# Reading the interface of an antibody Fv against a Pseudomonas histidine kinase

The starting design was an antibody Fv seated against a patch of helices and loops on a Pseudomonas histidine kinase, of which the target sequence may be a single domain. All structures and binding outcomes here were computed predictions, not measurements.

Target: MTDVVSSAAVTTVLVVEDDPVLRSLATEVFEMEGYAVQSFDTADAAWCWFEADPLPPDLLFTDVRMPGQLDGLALAKQVRQRFPQLPILVSSGYTGQQYAEREDRALFLPKPWTIDQLLKACGQLGV

Starting design: VH: QVQLQESGPGLVKPSQTLSLTCSFSGFSLLAFVYLLGWIRQPSGKGLEWLAYIGFSRKTDYNPSLKSRLTISKDTSKNQVSLKITSVTAADTAVYFCARIVDARKIYWGQGTLVTVSS VL: DIQMTQSTSSLSASVGDRVTITCRASQRISNSLAWYQQKPGKAVKLLIYYTNNLDSGVPSRFSGSGSGTDYTLTISSLQQEDFATYFCQQSKELPFTFGQGTKLEIK

Numbering is sequential along each chain and follows no antibody scheme. Much of the starting interface was nonpolar. Light-chain L94 and F96 covered target P20 and V21, and heavy-chain L35 and I100 also met V21. Heavy-chain V33 rested on target L25, heavy-chain F55 spanned target L25, M32 and I115, and heavy-chain F32 lay against target P112 and T114.

Acidic target residues supplied the polar contacts. E28 was hydrogen-bonded to heavy-chain S56, and D41 formed a salt bridge with light-chain K92. D19 bonded to the backbone of heavy-chain A103, with heavy-chain D102 close by.

## 1. Heavy-chain A31N/D102S

The change was heavy-chain A31N/D102S, and the predicted effect was a tighter hold on the target. D102 had put a negative charge beside target D19, whereas the neutral serine settled against target L22. A31 had grazed target T114, and N31 found no steady partner.

Relief of repulsion is a plausible explanation, though neither swap was tested alone. The gain came despite heavy-chain L35 leaving target V21 and heavy-chain A103 leaving target P20. This variant became the parent sequence, the base for further swaps.

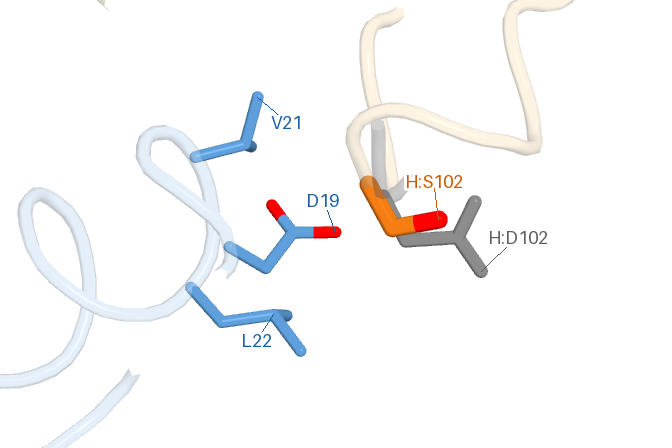
Heavy-chain D102S near target D19, V21 and L22, with the old side chain gray, the new one orange and the target residues blue. These views use one predicted model apiece and draw its polar contacts as dashes; some don't hold up in repeat predictions, and the text doesn't count them.

## 2. Light-chain E93W/L94H

After light-chain E93W/L94H, predicted affinity was far lower. L94 had covered target P20 and V21, while E93 only brushed P20. The variant could not be placed reliably, so its contacts are unknown. A polar histidine may suit that greasy spot poorly, or the tryptophan may have lacked room. The parent sequence was kept.

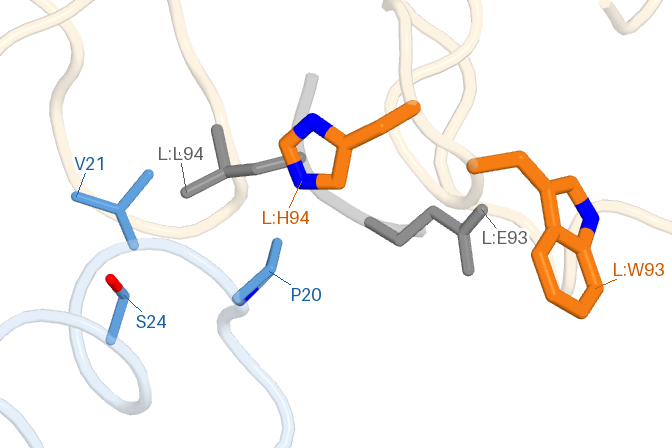
Light-chain E93W/L94H laid onto the earlier design's pose, with target P20, V21 and S24.

## 3. Heavy-chain F32S/S56R

The heavy-chain F32S/S56R variant's modelled binding roughly paralleled that of the parent sequence. F32 had leaned on target T114, while S32 just reached target I115. R56 stayed against target E28 and M32 but lacked the serine's hydrogen bonds to E28. Heavy-chain F55 also lost its backbone bond to E28 and its contact with M32.

A positive charge near E28 might have offset these losses, but the contacts alone do not explain the tie. The pair was not carried forward.

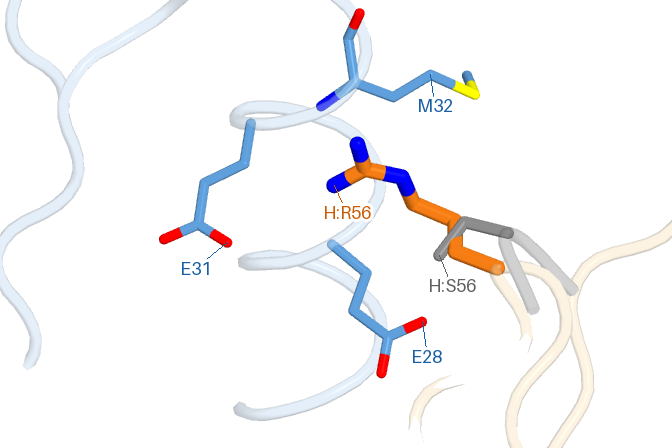
Heavy-chain S56R with target E28, E31 and M32.

## 4. Heavy-chain G54N/S102M

When heavy-chain G54N/S102M was introduced, the complex was predicted to be much weaker. In the parent sequence, G54 sat at the edge of target E28 and S102 touched target L22. Both swaps added volume, so crowding is possible, but there was no trustworthy bound structure to check. Both were dropped.

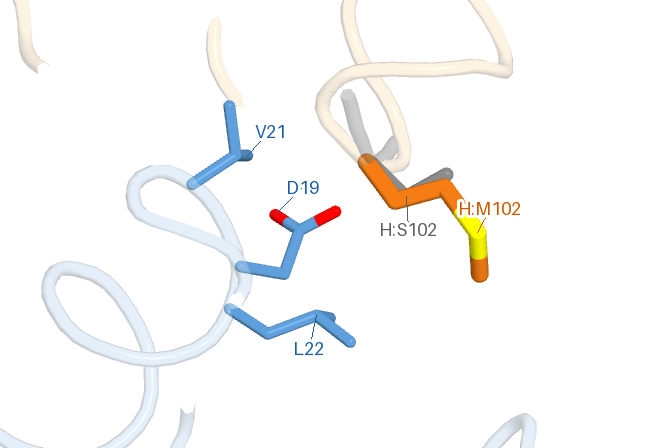
Heavy-chain S102M with target D19, V21 and L22.

## 5. Heavy-chain G54I/S102L

Heavy-chain G54I/S102L made the Fv a far worse binder in the prediction. Its placement was again uncertain. Leucine might look like a natural partner for target L22, but a hydrophobic side chain helps only if it fits. Replacing the glycine near target E28 with a branched isoleucine could also have strained CDR-H2. The parent sequence stood.

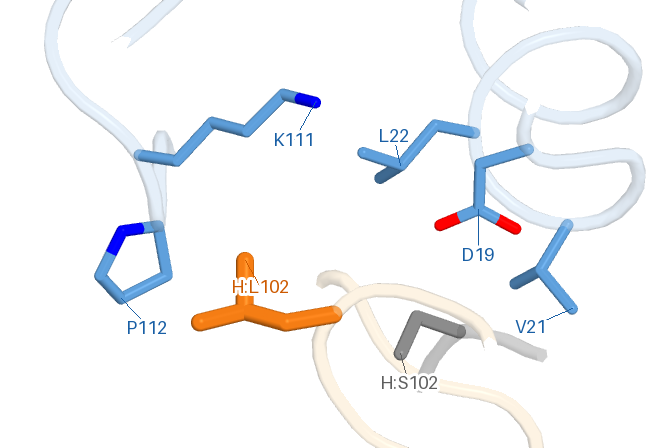
Heavy-chain S102L with target D19, V21, L22, K111 and P112.

## 6. Heavy-chain S102I / light-chain E93V

Heavy-chain S102I with light-chain E93V strongly disfavored computed binding. The swaps replaced the serine against target L22 and the glutamate skimming target P20, and no dependable complex emerged.

Heavy-chain G54 was intact this time, making a larger residue at heavy-chain 102 the common thread with variants 4 and 5. That is suggestive, although light-chain E93 had also been replaced in variant 2. Neither swap was kept.

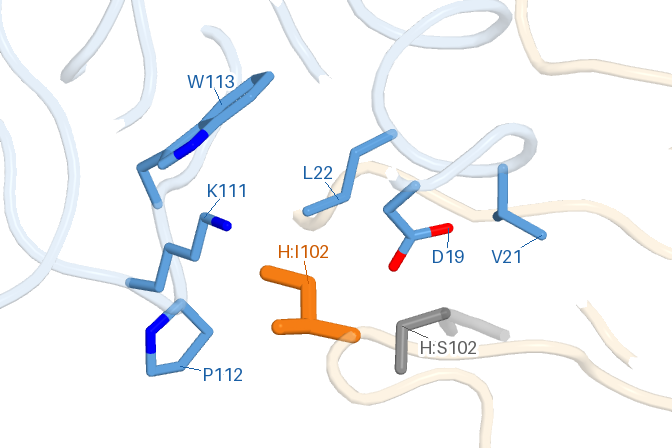
Heavy-chain S102I with target D19, V21, L22, K111, P112 and W113.

## 7. Heavy-chain G54S

The change was heavy-chain G54S alone, and the modelled hold on the target tightened. Where glycine had hardly reached target E28, serine formed a hydrogen bond with it. The neighbors rearranged: heavy-chain K58 came against E28, heavy-chain F55 and S56 gave up their backbone bonds to it, and S56 no longer packed against it.

This gain belongs to one swap, probably because a small hydroxyl could reach the carboxylate with little added bulk. The variant became the parent sequence.

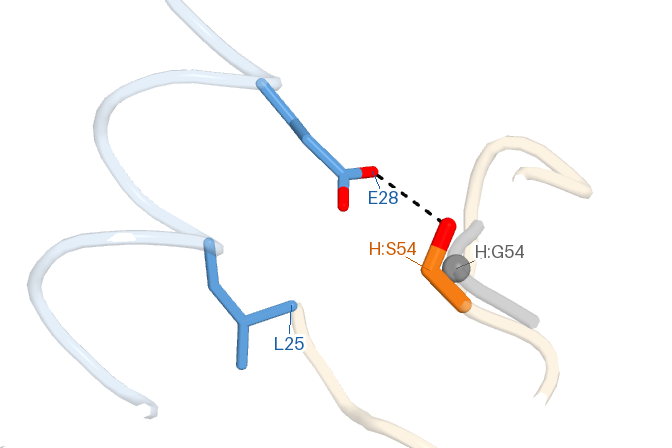
Heavy-chain G54S with target L25 and E28.

## 8. Heavy-chain F32S/V101E

After heavy-chain F32S/V101E, expected affinity was higher. Position 32 traded its ring contact with target T114 for a glancing one with target I115. E101, like the valine before it, stayed at the fringe of target V21, L22 and L25.

These contacts do not explain the gain. F32S had appeared in variant 3, but with a different partner swap and background, so neither change can take the credit. Both entered the parent sequence.

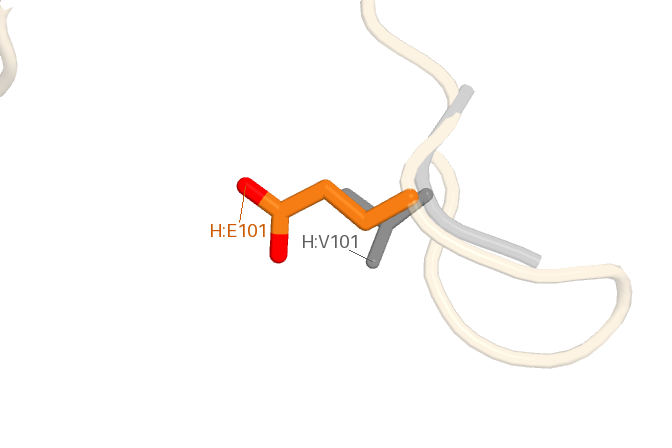
Heavy-chain V101E, with no target residue near enough to be drawn.

## 9. Heavy-chain S54R/E101Y

The heavy-chain S54R/E101Y variant's predicted binding fell far short of the parent sequence's. Its contacts looked attractive. R54 replaced the serine's hydrogen bond with a salt bridge to target E28 and a hydrogen bond to target S24. Y101 reached further than the glutamate, lying against target L22 and P112 and bonding to W113. Light-chain Y50 also gained a bond to target D19.

However, light-chain K92 lost its salt bridge to target D41, and heavy-chain L35 and K58 left target L25 and E28, respectively. The larger side chains may have made local contacts at the expense of the overall fit. Both swaps were discarded.

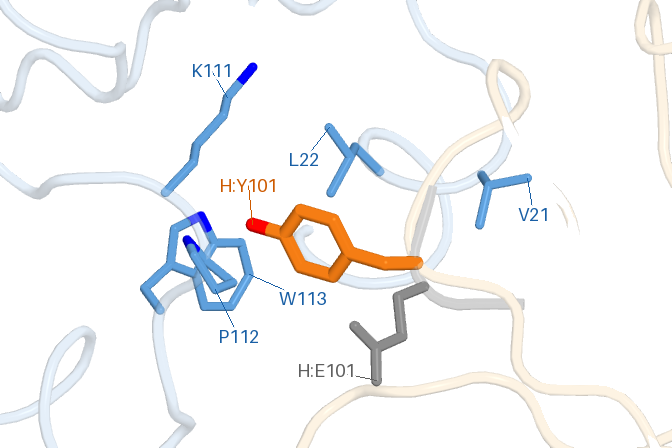
Heavy-chain E101Y with target V21, L22, K111, P112 and W113.

## 10. Heavy-chain S32T/A103P

Heavy-chain S32T/A103P made computed binding far worse. T32, like serine, only skimmed target I115. The clearer difference was at 103, where alanine's backbone hydrogen bond to target D19 gave way to a faint touch. Proline has no backbone NH to donate and restricts loop shape, making it the likelier cause, though it was not isolated. The parent sequence was retained.

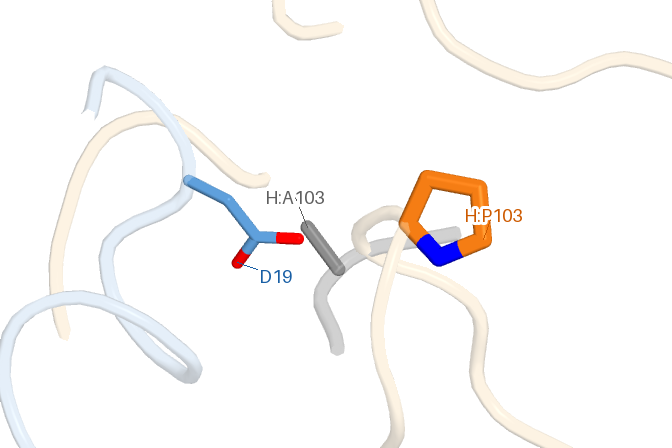
Heavy-chain A103P beside target D19, with the old binder laid onto the new pose.

## 11. Heavy-chain K58R

Heavy-chain K58R had a roughly neutral influence on predicted binding. Arginine kept the lysine's contact with target E28, adding a salt bridge to it and a hydrogen bond to target S24. Such polar contacts may only have repaid the cost of shedding water, especially as E28 already had partners. The parent sequence kept its lysine.

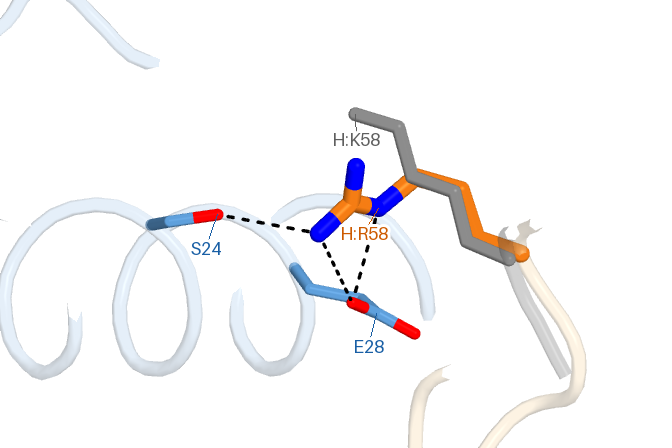
Heavy-chain K58R with target S24 and E28.

## 12. Heavy-chain I100L / light-chain S91H

When heavy-chain I100L and light-chain S91H were introduced, the modelled complex was weaker. L100 still rested on target V21, and H91 was as marginal to target P20 as the serine had been, so the contacts offer no clear reason. Altered branching or the histidine's bulk could have disturbed packing within the Fv. Neither swap was adopted.

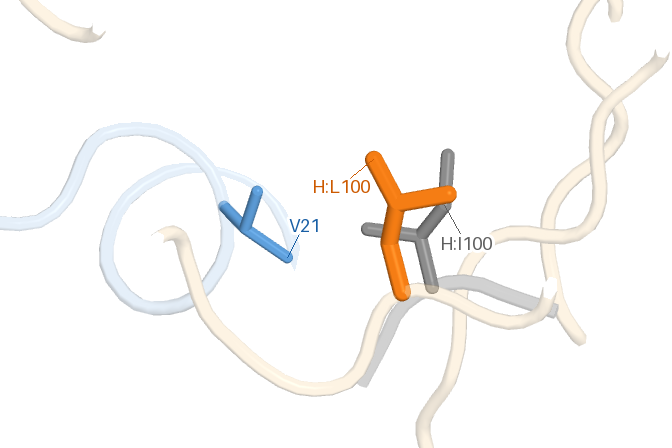
Heavy-chain I100L with target V21.

## 13. Heavy-chain S32I/S102W

The change was heavy-chain S32I/S102W, and the predicted hold was much looser. I32 remained peripheral, brushing target T114 as well as I115. W102 kept the contact with target L22 and extended to target K111 and P112. The wider contact does not account for the loss, but the result fits the suspicion that bulk at 102 was poorly tolerated. The parent sequence was unchanged.

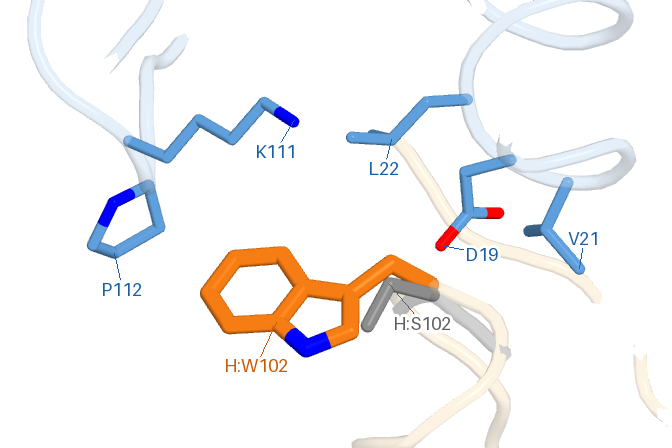
Heavy-chain S102W with target D19, V21, L22, K111 and P112.

## 14. Heavy-chain F55V/S102Y

After heavy-chain F55V/S102Y, computed affinity was far lower. F55 had stretched across target L25, E28, V29, M32 and I115, and valine fell short of the last two. Y102 met target K111 instead of L22. Heavy-chain L35 lost target L25, and the salt bridge from light-chain K92 to target D41 broke.

New contacts from heavy-chain N31 to target T114 and I115, and from heavy-chain V33 to target V29, did not compensate. Either the shorter reach at 55 or the bulk at 102 could have been responsible. Both swaps were rejected.

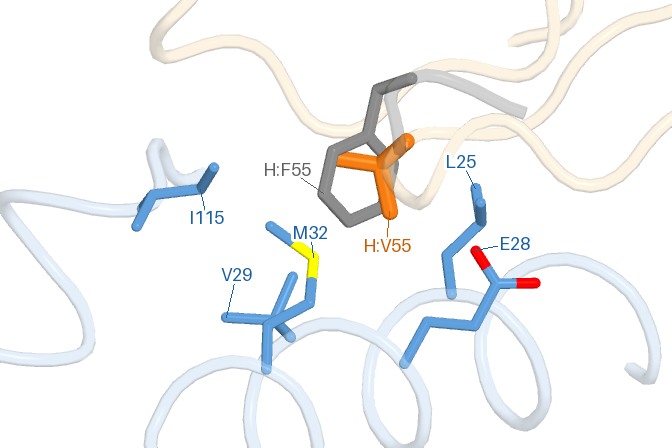
Heavy-chain F55V with target L25, E28, V29, M32 and I115.

## The final design and what the target wants

The best design was variant 8, carrying heavy-chain A31N/F32S/G54S/V101E/D102S and an unchanged light chain. It was predicted to bind far better than the start, with a confidently modelled interface.

Final design: VH: QVQLQESGPGLVKPSQTLSLTCSFSGFSLLNSVYLLGWIRQPSGKGLEWLAYISFSRKTDYNPSLKSRLTISKDTSKNQVSLKITSVTAADTAVYFCARIESARKIYWGQGTLVTVSS VL: DIQMTQSTSSLSASVGDRVTITCRASQRISNSLAWYQQKPGKAVKLLIYYTNNLDSGVPSRFSGSGSGTDYTLTISSLQQEDFATYFCQQSKELPFTFGQGTKLEIK

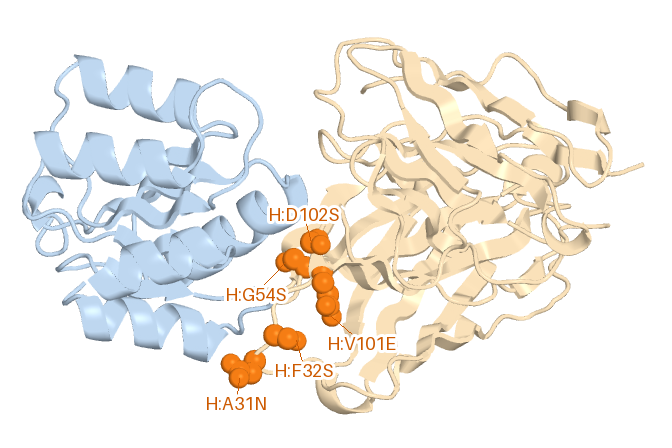
The whole final complex, with the target pale blue, the binder pale orange and the side chains that differ from the start as orange spheres.

The predictions favor a nonpolar core. Heavy-chain F55 supplies a broad aromatic surface over target L25, V29, M32 and I115, supported at L25 by heavy-chain V33 and L35. Heavy-chain I100 and light-chain L94 and F96 gather around target V21.

Around that core, they favor compact hydrogen-bond donors for the target's acids: serines at heavy-chain 54 and 56 for E28, and a free backbone NH at heavy-chain 103 for D19, with a small, uncharged residue at 102. Heavy-chain N31, initially without a steady partner, bonded to target D116 and the I115 backbone in the final model. Light-chain K92 supplies a positive charge for target D41.

The predictions argue against an acidic or bulky residue at heavy-chain 102, anything larger than serine at 54, shrinking F55, and proline at 103, although each warning rests on paired swaps. They also give no reason to chase extra salt bridges or wider contacts at the cost of the existing fit.